# Side-chain preferences of an antibody Fv modelled against a MerR family regulator

The target is a MerR family transcriptional regulator from Commensalibacter, possibly a single domain of it.

Target sequence: MMTFEMFCLNLPEVTSAEIKIWIENQWLRPQEKDGNYLFQEIDEARVHLIIELRDDLGITEDAMSVVLNLLDQLYTTRRQMKYLCEVIATDHYPDTQQKLRHMMTQQVIVDL

Starting Fv, with heavy (HC) and light (LC) chains each numbered sequentially: VH: QVQLQESGPGLVKPSETLSLTCTVSGFSHMYARIHWVRQAPGKGLEWLGVINFIGIPFYNTPFTSRLTISVDTSKNQFSLKLSSVTAADTAVYYCARDRYSGMEHWGQGTLVTVSS VL: EIVLTQSPDFQSVTPKEKVTITCRASQSIKHRLHWYQQKPDQSPKLLIKHASQSVSGIPSRFSGSGSGTDFTLTINSLEAEDAATYYCQQSSFYKSTFGQGTKLEIK

Structure prediction before any mutation:
Amino acid sequence: MMTFEMFCLNLPEVTSAEIKIWIENQWLRPQEKDGNYLFQEIDEARVHLIIELRDDLGITEDAMSVVLNLLDQLYTTRRQMKYLCEVIATDHYPDTQQKLRHMMTQQVIVDL
Amino acid sequence: QVQLQESGPGLVKPSETLSLTCTVSGFSHMYARIHWVRQAPGKGLEWLGVINFIGIPFYNTPFTSRLTISVDTSKNQFSLKLSSVTAADTAVYYCARDRYSGMEHWGQGTLVTVSS
Amino acid sequence: EIVLTQSPDFQSVTPKEKVTITCRASQSIKHRLHWYQQKPDQSPKLLIKHASQSVSGIPSRFSGSGSGTDFTLTINSLEAEDAATYYCQQSSFYKSTFGQGTKLEIK
Repeated sequence: MMTFEMFCLNLPEVTSAEIKIWIENQWLRPQEKDGNYLFQEIDEARVHLIIELRDDLGITEDAMSVVLNLLDQLYTTRRQMKYLCEVIATDHYPDTQQKLRHMMTQQVIVDL
Repeated sequence: QVQLQESGPGLVKPSETLSLTCTVSGFSHMYARIHWVRQAPGKGLEWLGVINFIGIPFYNTPFTSRLTISVDTSKNQFSLKLSSVTAADTAVYYCARDRYSGMEHWGQGTLVTVSS
Repeated sequence: EIVLTQSPDFQSVTPKEKVTITCRASQSIKHRLHWYQQKPDQSPKLLIKHASQSVSGIPSRFSGSGSGTDFTLTINSLEAEDAATYYCQQSSFYKSTFGQGTKLEIK
């Protein structure tokens, strides 16, 4: 866990003003405790992701929120698919398996 | 805490497909990328490719026609397939994990020998 | 493609001396350069990240500097255990490359 000042010192490619703007835009979402931000390794990784999107892909400030949101949704969806596959493979939850099968069948019926 | 382990056959015949699996265990955060790196006997490290945290692979240019990197979402396993192998593909193969801050976690490596 | 060129390829060194290894990129990579140590029959180990940032568990005698195209790994007081091959690596959103390596041996 790092304070805002220490976090910015470790990131020569971004200014403290930029980090504040990224938090305001919700591009970064550090933990907040007693009115102060606390930064973790995952926040450092996200900063470097944003830098690479900007510098390597040329993602503009106008598009950055959309791109980050899409990446977050893709990751969440893939993680949810992993959990569903684990549930199906274990067969420890026969009621859940039956409900999932029922939901998939209903989707076919509705799409007329 | 994070551990990577490569597995697969140690011997592959020329013209066949080399197939390896990397199993990742321990705590894993978002933004993780899995790289494949090889090292021929007595030679340096050669980057083969990577698969990112949303499952998109990227390959080193010389390997784009022969290399496939993928992930099995149901088993938390990463795969490497290299087709049409020759003796030049004999190497120790590593998988490694980074989170945009260098490859901090490496498997122990597995030797693959291409021989008749 | 970004090419990383290390210098020297090989160096025989005396314990307690200061050792400098360089890495030059074919185009600017800003600070996205990492250093690795590899001992015989072992996996590479990350020493320095983002050109100059320390890595937990790495002795303080290892330091890195540089940005853009010219980077340096410094071992301030060489220990016998530092005999190894050292690699620089650039990271990008799409691709990565390694330098050709620098082998250090103890005199």

All structures and effects on binding described here are inferred by computation, not observed in experiments.

## The helical face and its acidic residues

The first mutant is HC Y31V/LC R32I. In the starting design, which is the initial reference, HC Y31 lies against target residues I42, A45, R46 and L49 and hydrogen-bonds to R46, while LC R32 forms a salt bridge with D56 (residues without a chain label are the target's). The result is a large predicted loss. No reliable complex emerges, so the cost of shrinking the ring cannot be separated from that of removing the charge.

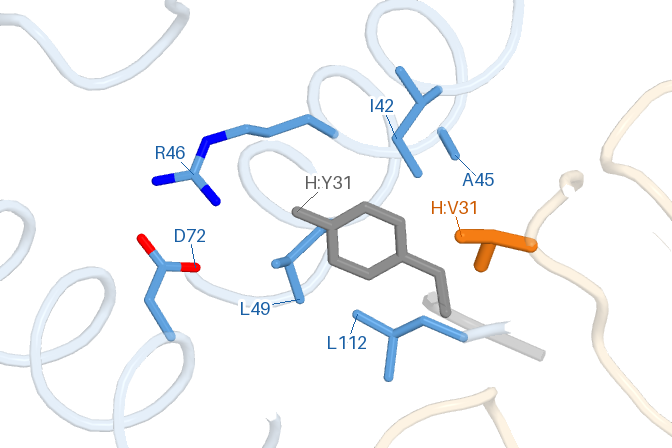
HC Y31V near I42, A45, R46 and L49, with the old side chain gray, the new one orange and target residues blue. Here and below, any dashes link polar atoms that lie close in one sampled model; some don't hold up in repeat predictions, and the text doesn't count them.

LC S92D/F93K alters a serine that grazes D56 and a phenylalanine that rests on it and binds it through a backbone hydrogen bond. The mutant ranks far worse. LC K93 keeps the bond but not the packing, LC D92 sits close to D56, and the binder shifts. Repulsion between carboxylates probably compounds the loss of the ring.

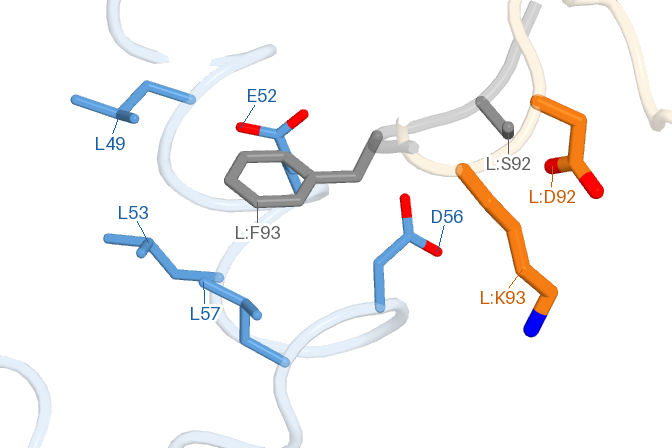
LC S92D/F93K beside E52, L53, D56 and L57.

In HC R99M/Y100W with LC H50L/S92Y, the original HC residues pair with E41 and cover H48, L49 and E52, respectively; LC H50 hydrogen-bonds to H48, and LC S92 skims D56. The combination is predicted to impair binding severely. It has no dependable placement, and no single mutation can be blamed.

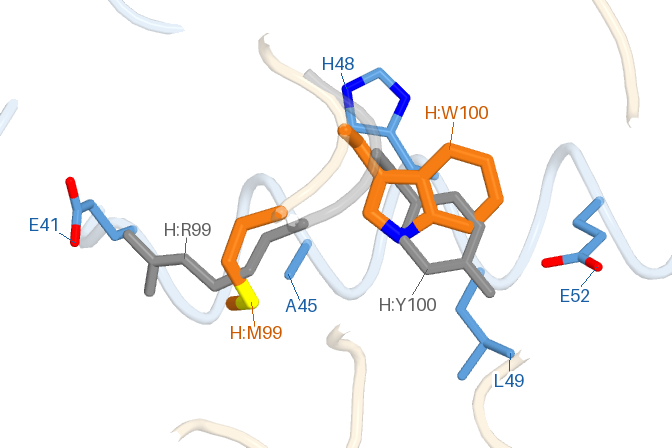
HC R99M/Y100W with E41, A45, H48, L49 and E52.

HC H29Y/F53L with LC R32N/S92T replaces the HC F53 ring on L49 and Y75 and the LC R32 bridge to D56. The other two positions make only marginal contact. This mutant also ranks far worse and cannot be placed with confidence. It shares the removal of LC R32 with the first mutant, which is suggestive but inconclusive.

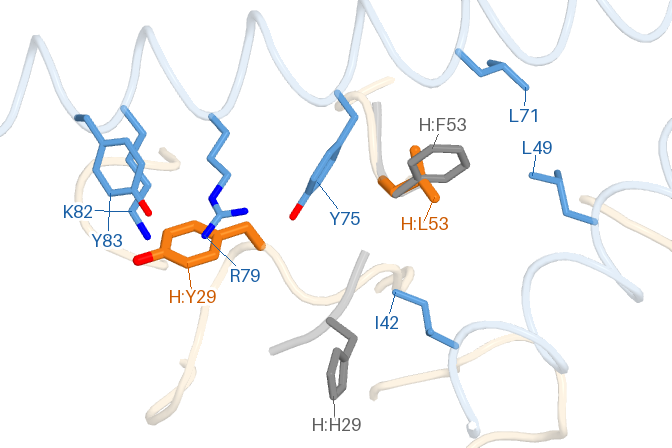
HC H29Y/F53L overlaid on the reference pose, near I42, L49, L71 and Y75.

## The N10–E13 segment and the surface around E41

LC Q53N shortens a CDR-L2 amide that hydrogen-bonds to the backbone of N10. It gives a predicted gain and becomes the reference. Asparagine preserves the bond and also packs against N10, while LC K30 picks up contact with E13. The shorter side chain seems to allow a closer fit to this loop.

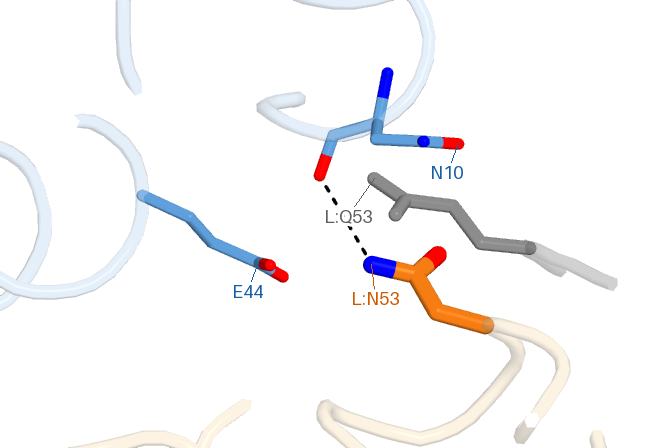
LC Q53N with N10 and E44.

HC R99D/LC H31Y reverses the charge paired with E41 and replaces a histidine that lies on P12 and E13 and hydrogen-bonds to the latter. The pair ranks better and is carried forward. HC D99 only brushes A45, and LC Y31 retains the packing without the bonds. Elsewhere, HC H29 reaches E41 and HC Y31 gains a hydrogen bond to D72, so the benefit may be indirect.

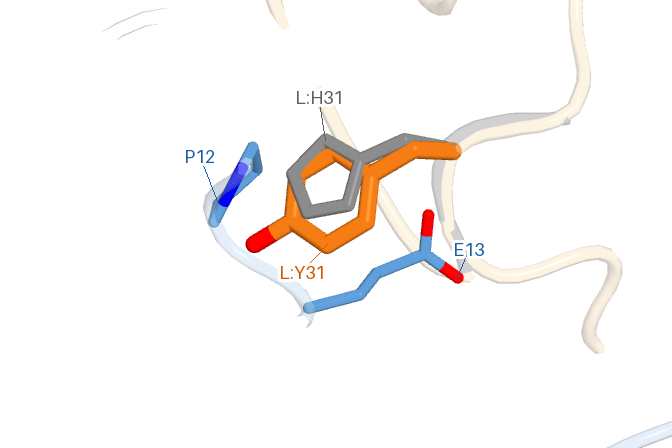
LC H31Y beside P12 and E13.

HC D99W/S101N changes two CDR-H3 residues in faint contact with the target, the first at A45 and the second at E44 and H48. It is predicted to be deleterious. Tryptophan spreads over E41, I42 and A45, and asparagine remains peripheral, but HC H29 loses its packing and HC Y31 its bond to D72. The bulky indole may gain its contacts at its neighbours' expense.

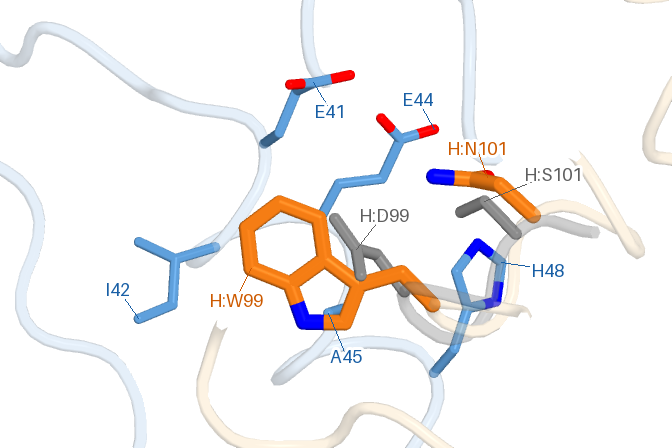
HC D99W/S101N among E41, I42, E44, A45 and H48.

LC K49Q/Y94I removes a framework lysine paired with E44 and a tyrosine that touches L57 and hydrogen-bonds to the D56 backbone. The mutant ranks worse. Isoleucine still meets L57 but cannot make that bond, and glutamine finds no stable partner. Either lost polar interaction could contribute.

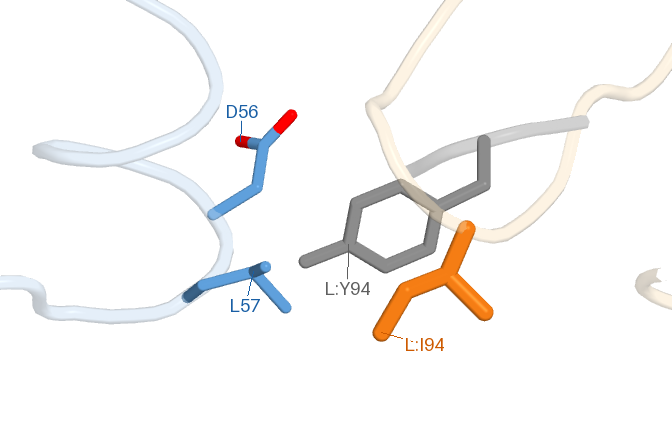
LC Y94I next to D56 and L57.

## The hydrophobic surface around L49 and Y75

HC Y31H/I54R is combined with LC H50Y/Y94H. In the reference, HC Y31 bonds to R46 and D72, HC I54 sits on L71, L74 and Y75, LC H50 engages H48, and LC Y94 meets D56 and L57. A large predicted loss follows, with no trustworthy structure from which to read its cause.

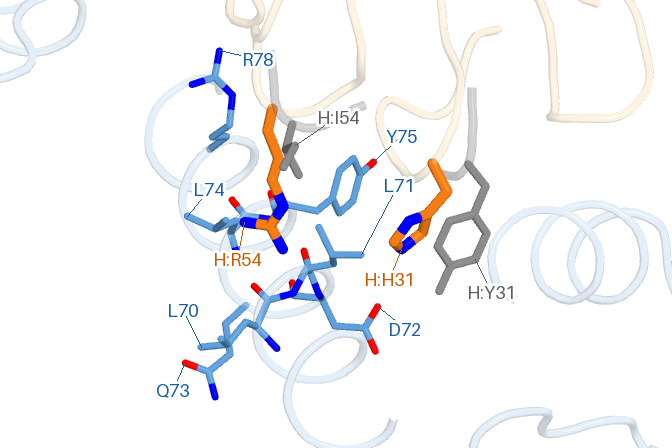
HC Y31H/I54R superimposed on the reference pose, with L71, D72, L74, Y75 and R78.

HC Y100E exchanges the ring covering A45, H48, L49 and E52 for a carboxylate. On its own, it ranks far worse. Glutamate packs only against A45 and brings its charge near E52, and the bridge from LC K49 to E44 disappears. This site appears to need a broad, uncharged side chain.

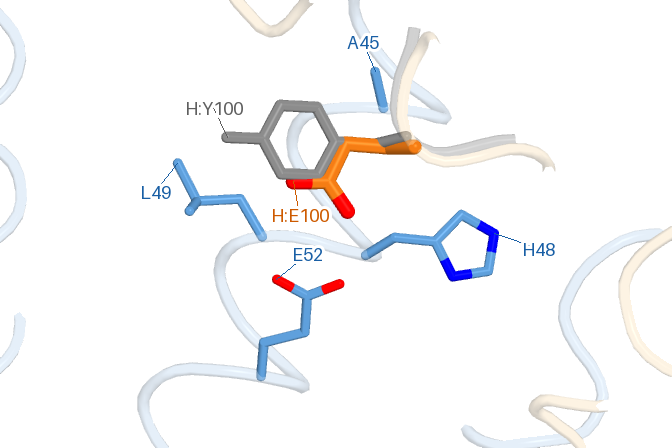
HC Y100E with A45, H48, L49 and E52.

HC F53Y/LC N53S adds a hydroxyl to the ring on L49, L71 and Y75 and shortens the residue bonded to N10. Together they are predicted to impair binding. Both HC Y53 and HC I54 lose touch with L71, and serine scarcely reaches N10. The hydroxyl may suit the nonpolar patch poorly, although the lost loop bond is an equally plausible cause.

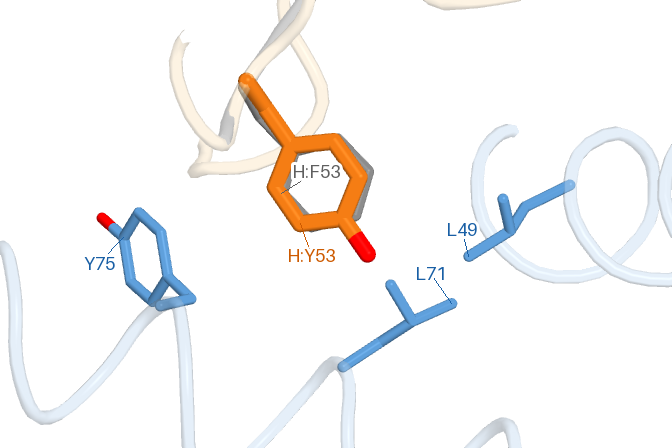
HC F53Y against L49, L71 and Y75.

In HC I54Y/LC R32L, the outgoing isoleucine contacts L71, L74 and Y75, while the arginine lies along E52 and pairs with D55 and D56. The predicted loss is large. Tyrosine retains only L71, and leucine makes no lasting contact, suggesting a poorer fit at one site and lost charge complementarity at the other.

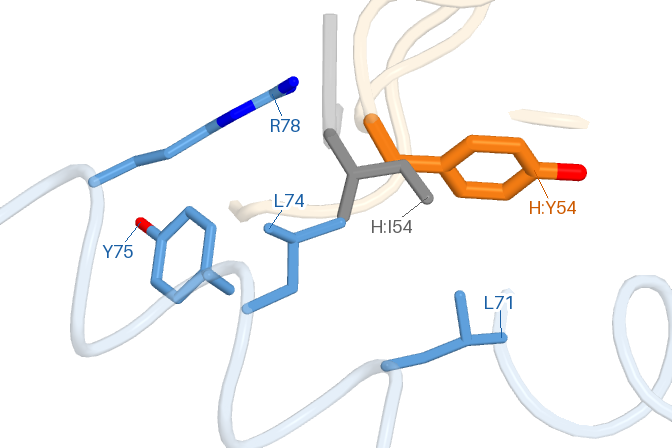
HC I54Y with L71, L74, Y75 and R78.

HC M30D/G55R with LC Y31N/H50N affects a methionine on Y75, a glycine just reaching R78, a tyrosine on P12 and E13, and a histidine bonded to H48. The mutant ranks far worse. Its binding mode is unresolved, though trading several packing residues for small polar ones plausibly contributes.

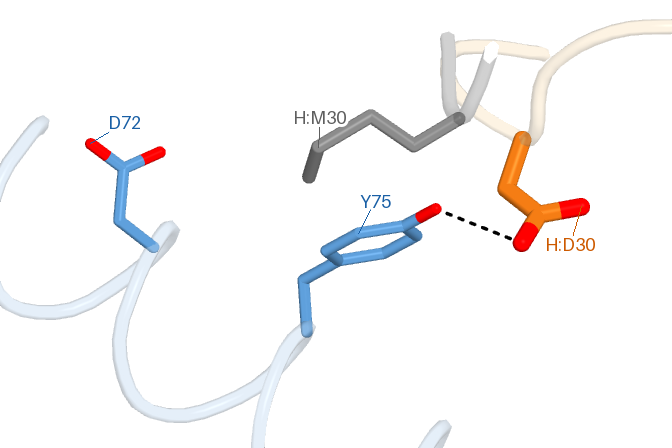
HC M30D near D72 and Y75.

HC M30E/LC N53Q places an acid at the methionine contacting Y75 and restores glutamine opposite N10. It is predicted to be deleterious. Glutamate still touches Y75 but approaches D72, while glutamine keeps the N10 bond without the packing. Because glutamine already ranks below asparagine here, repulsion from D72 need not explain the loss.

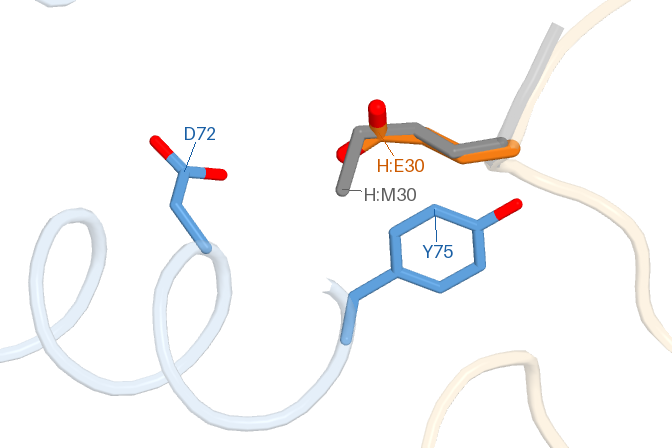
HC M30E near D72 and Y75.

## Contacts at E13 and along E44–L57

HC A32Y accompanies LC Y31H/S91V/Y94T. The alanine has no stable contact, LC Y31 rests on P12 and E13, LC S91 grazes E52, and LC Y94 engages D56 and L57. The set is predicted to improve binding and becomes the reference. The restored LC H31 hydrogen-bonds to E13 again, and LC K30 regains its packing there. HC Y32 only skims Y75, while LC V91 and LC T94 hold no persistent contact. A better fit at E13 is a reasonable explanation, but no mutation is isolated.

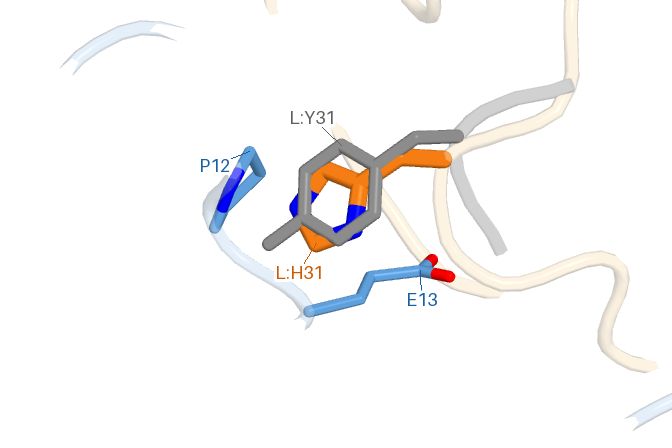
LC Y31H beside P12 and E13.

LC H50Q replaces the histidine that packs against and hydrogen-bonds to H48. The change is predicted to be neutral, and the reference keeps histidine. Glutamine reproduces both interactions, implying that a polar group of suitable reach matters more than the ring.

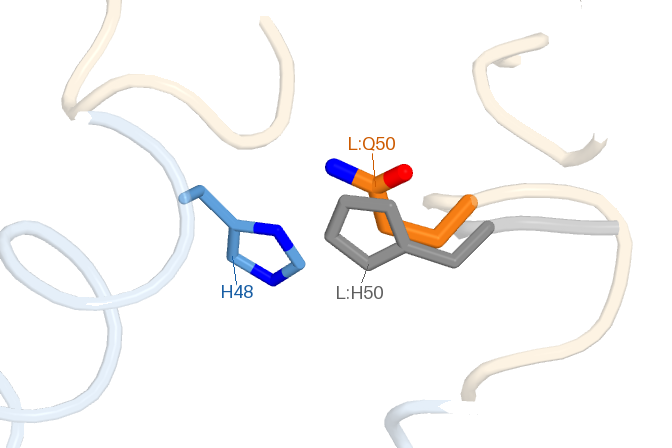
LC H50Q opposite H48.

HC Y32Q/I54R/D99K with LC F93I changes two marginal residues, near Y75 and A45, along with the isoleucine on L71, L74 and Y75 and the phenylalanine spanning E52, L53, D56 and L57. It ranks far worse. Yet HC R54 keeps the packing and adds a bond to the L112 backbone, HC K99 pairs with E41, and LC I93 retains much of the ring's footprint; HC Q32 is disengaged. The contacts explain so large a loss poorly, although HC Y31 parts from D72 and HC F53 from L71.

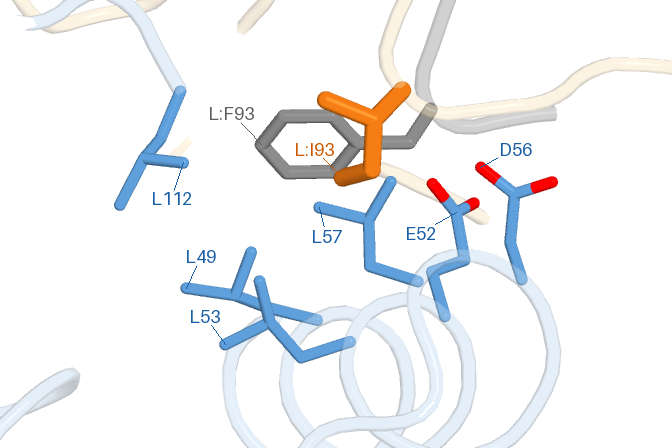
LC F93I among E52, L53, D56 and L57.

HC S101D introduces a charge at a serine lightly touching E44 and H48. The outcome is a predicted loss. Aspartate packs against H48 but lies near E44, and LC H31 loses part of its hold on P12 and E13. Repulsion probably outweighs the added packing.

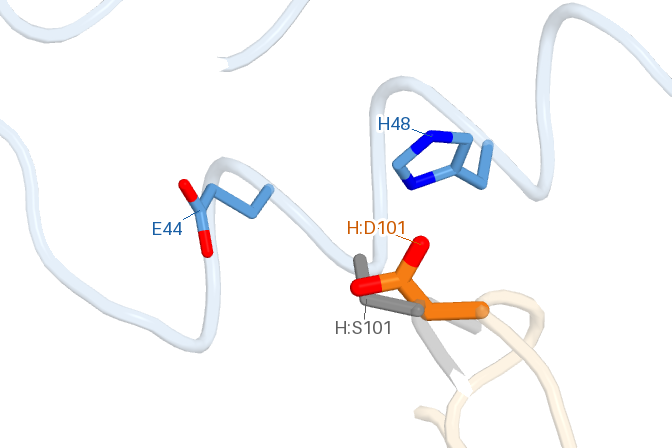
HC S101D with E44 and H48.

## The interface as a whole

The best design carries HC A32Y/R99D and LC Q53N/S91V/Y94T. It ranks far better than the start, and its interface is predicted with confidence.

Its sequence is: VH: QVQLQESGPGLVKPSETLSLTCTVSGFSHMYYRIHWVRQAPGKGLEWLGVINFIGIPFYNTPFTSRLTISVDTSKNQFSLKLSSVTAADTAVYYCARDDYSGMEHWGQGTLVTVSS VL: EIVLTQSPDFQSVTPKEKVTITCRASQSIKHRLHWYQQKPDQSPKLLIKHASNSVSGIPSRFSGSGSGTDFTLTINSLEAEDAATYYCQQVSFTKSTFGQGTKLEIK

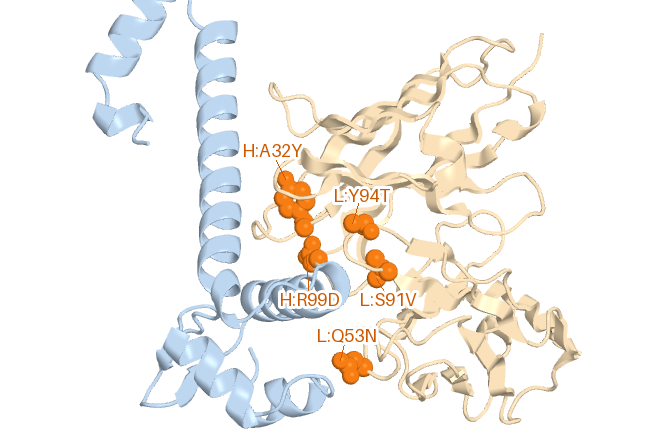
The final complex, with the target pale blue, the binder pale orange and side chains that differ from the start as orange spheres.

The predictions favor aromatic and nonpolar side chains across the target's helices: HC Y100 over H48, L49 and E52, HC M30, F53 and I54 around Y75, and LC F93 over L53 and L57. Of these, only HC Y100 is tested alone. Tyrosine at HC 31 adds hydrogen bonds to R46 and D72, and the latter is missing from many lower-ranked mutants.

Around this core, the favored design meets acids with bases, pairing HC R33 with E52, LC K30 with D55, LC R32 with D56 and LC K49 with E44. It also uses polar residues of matching reach: asparagine at LC 53 for N10, histidine at LC 31 for E13, and histidine, or equally glutamine, at LC 50 for H48.

The models disfavor new carboxylates beside target acids, most clearly at HC 100 and HC 101 and possibly at HC 30 and LC 92. HC 99 differs in accepting aspartate and needing no salt bridge. Added bulk or extra contacts appear unhelpful when they disturb the interactions already in place.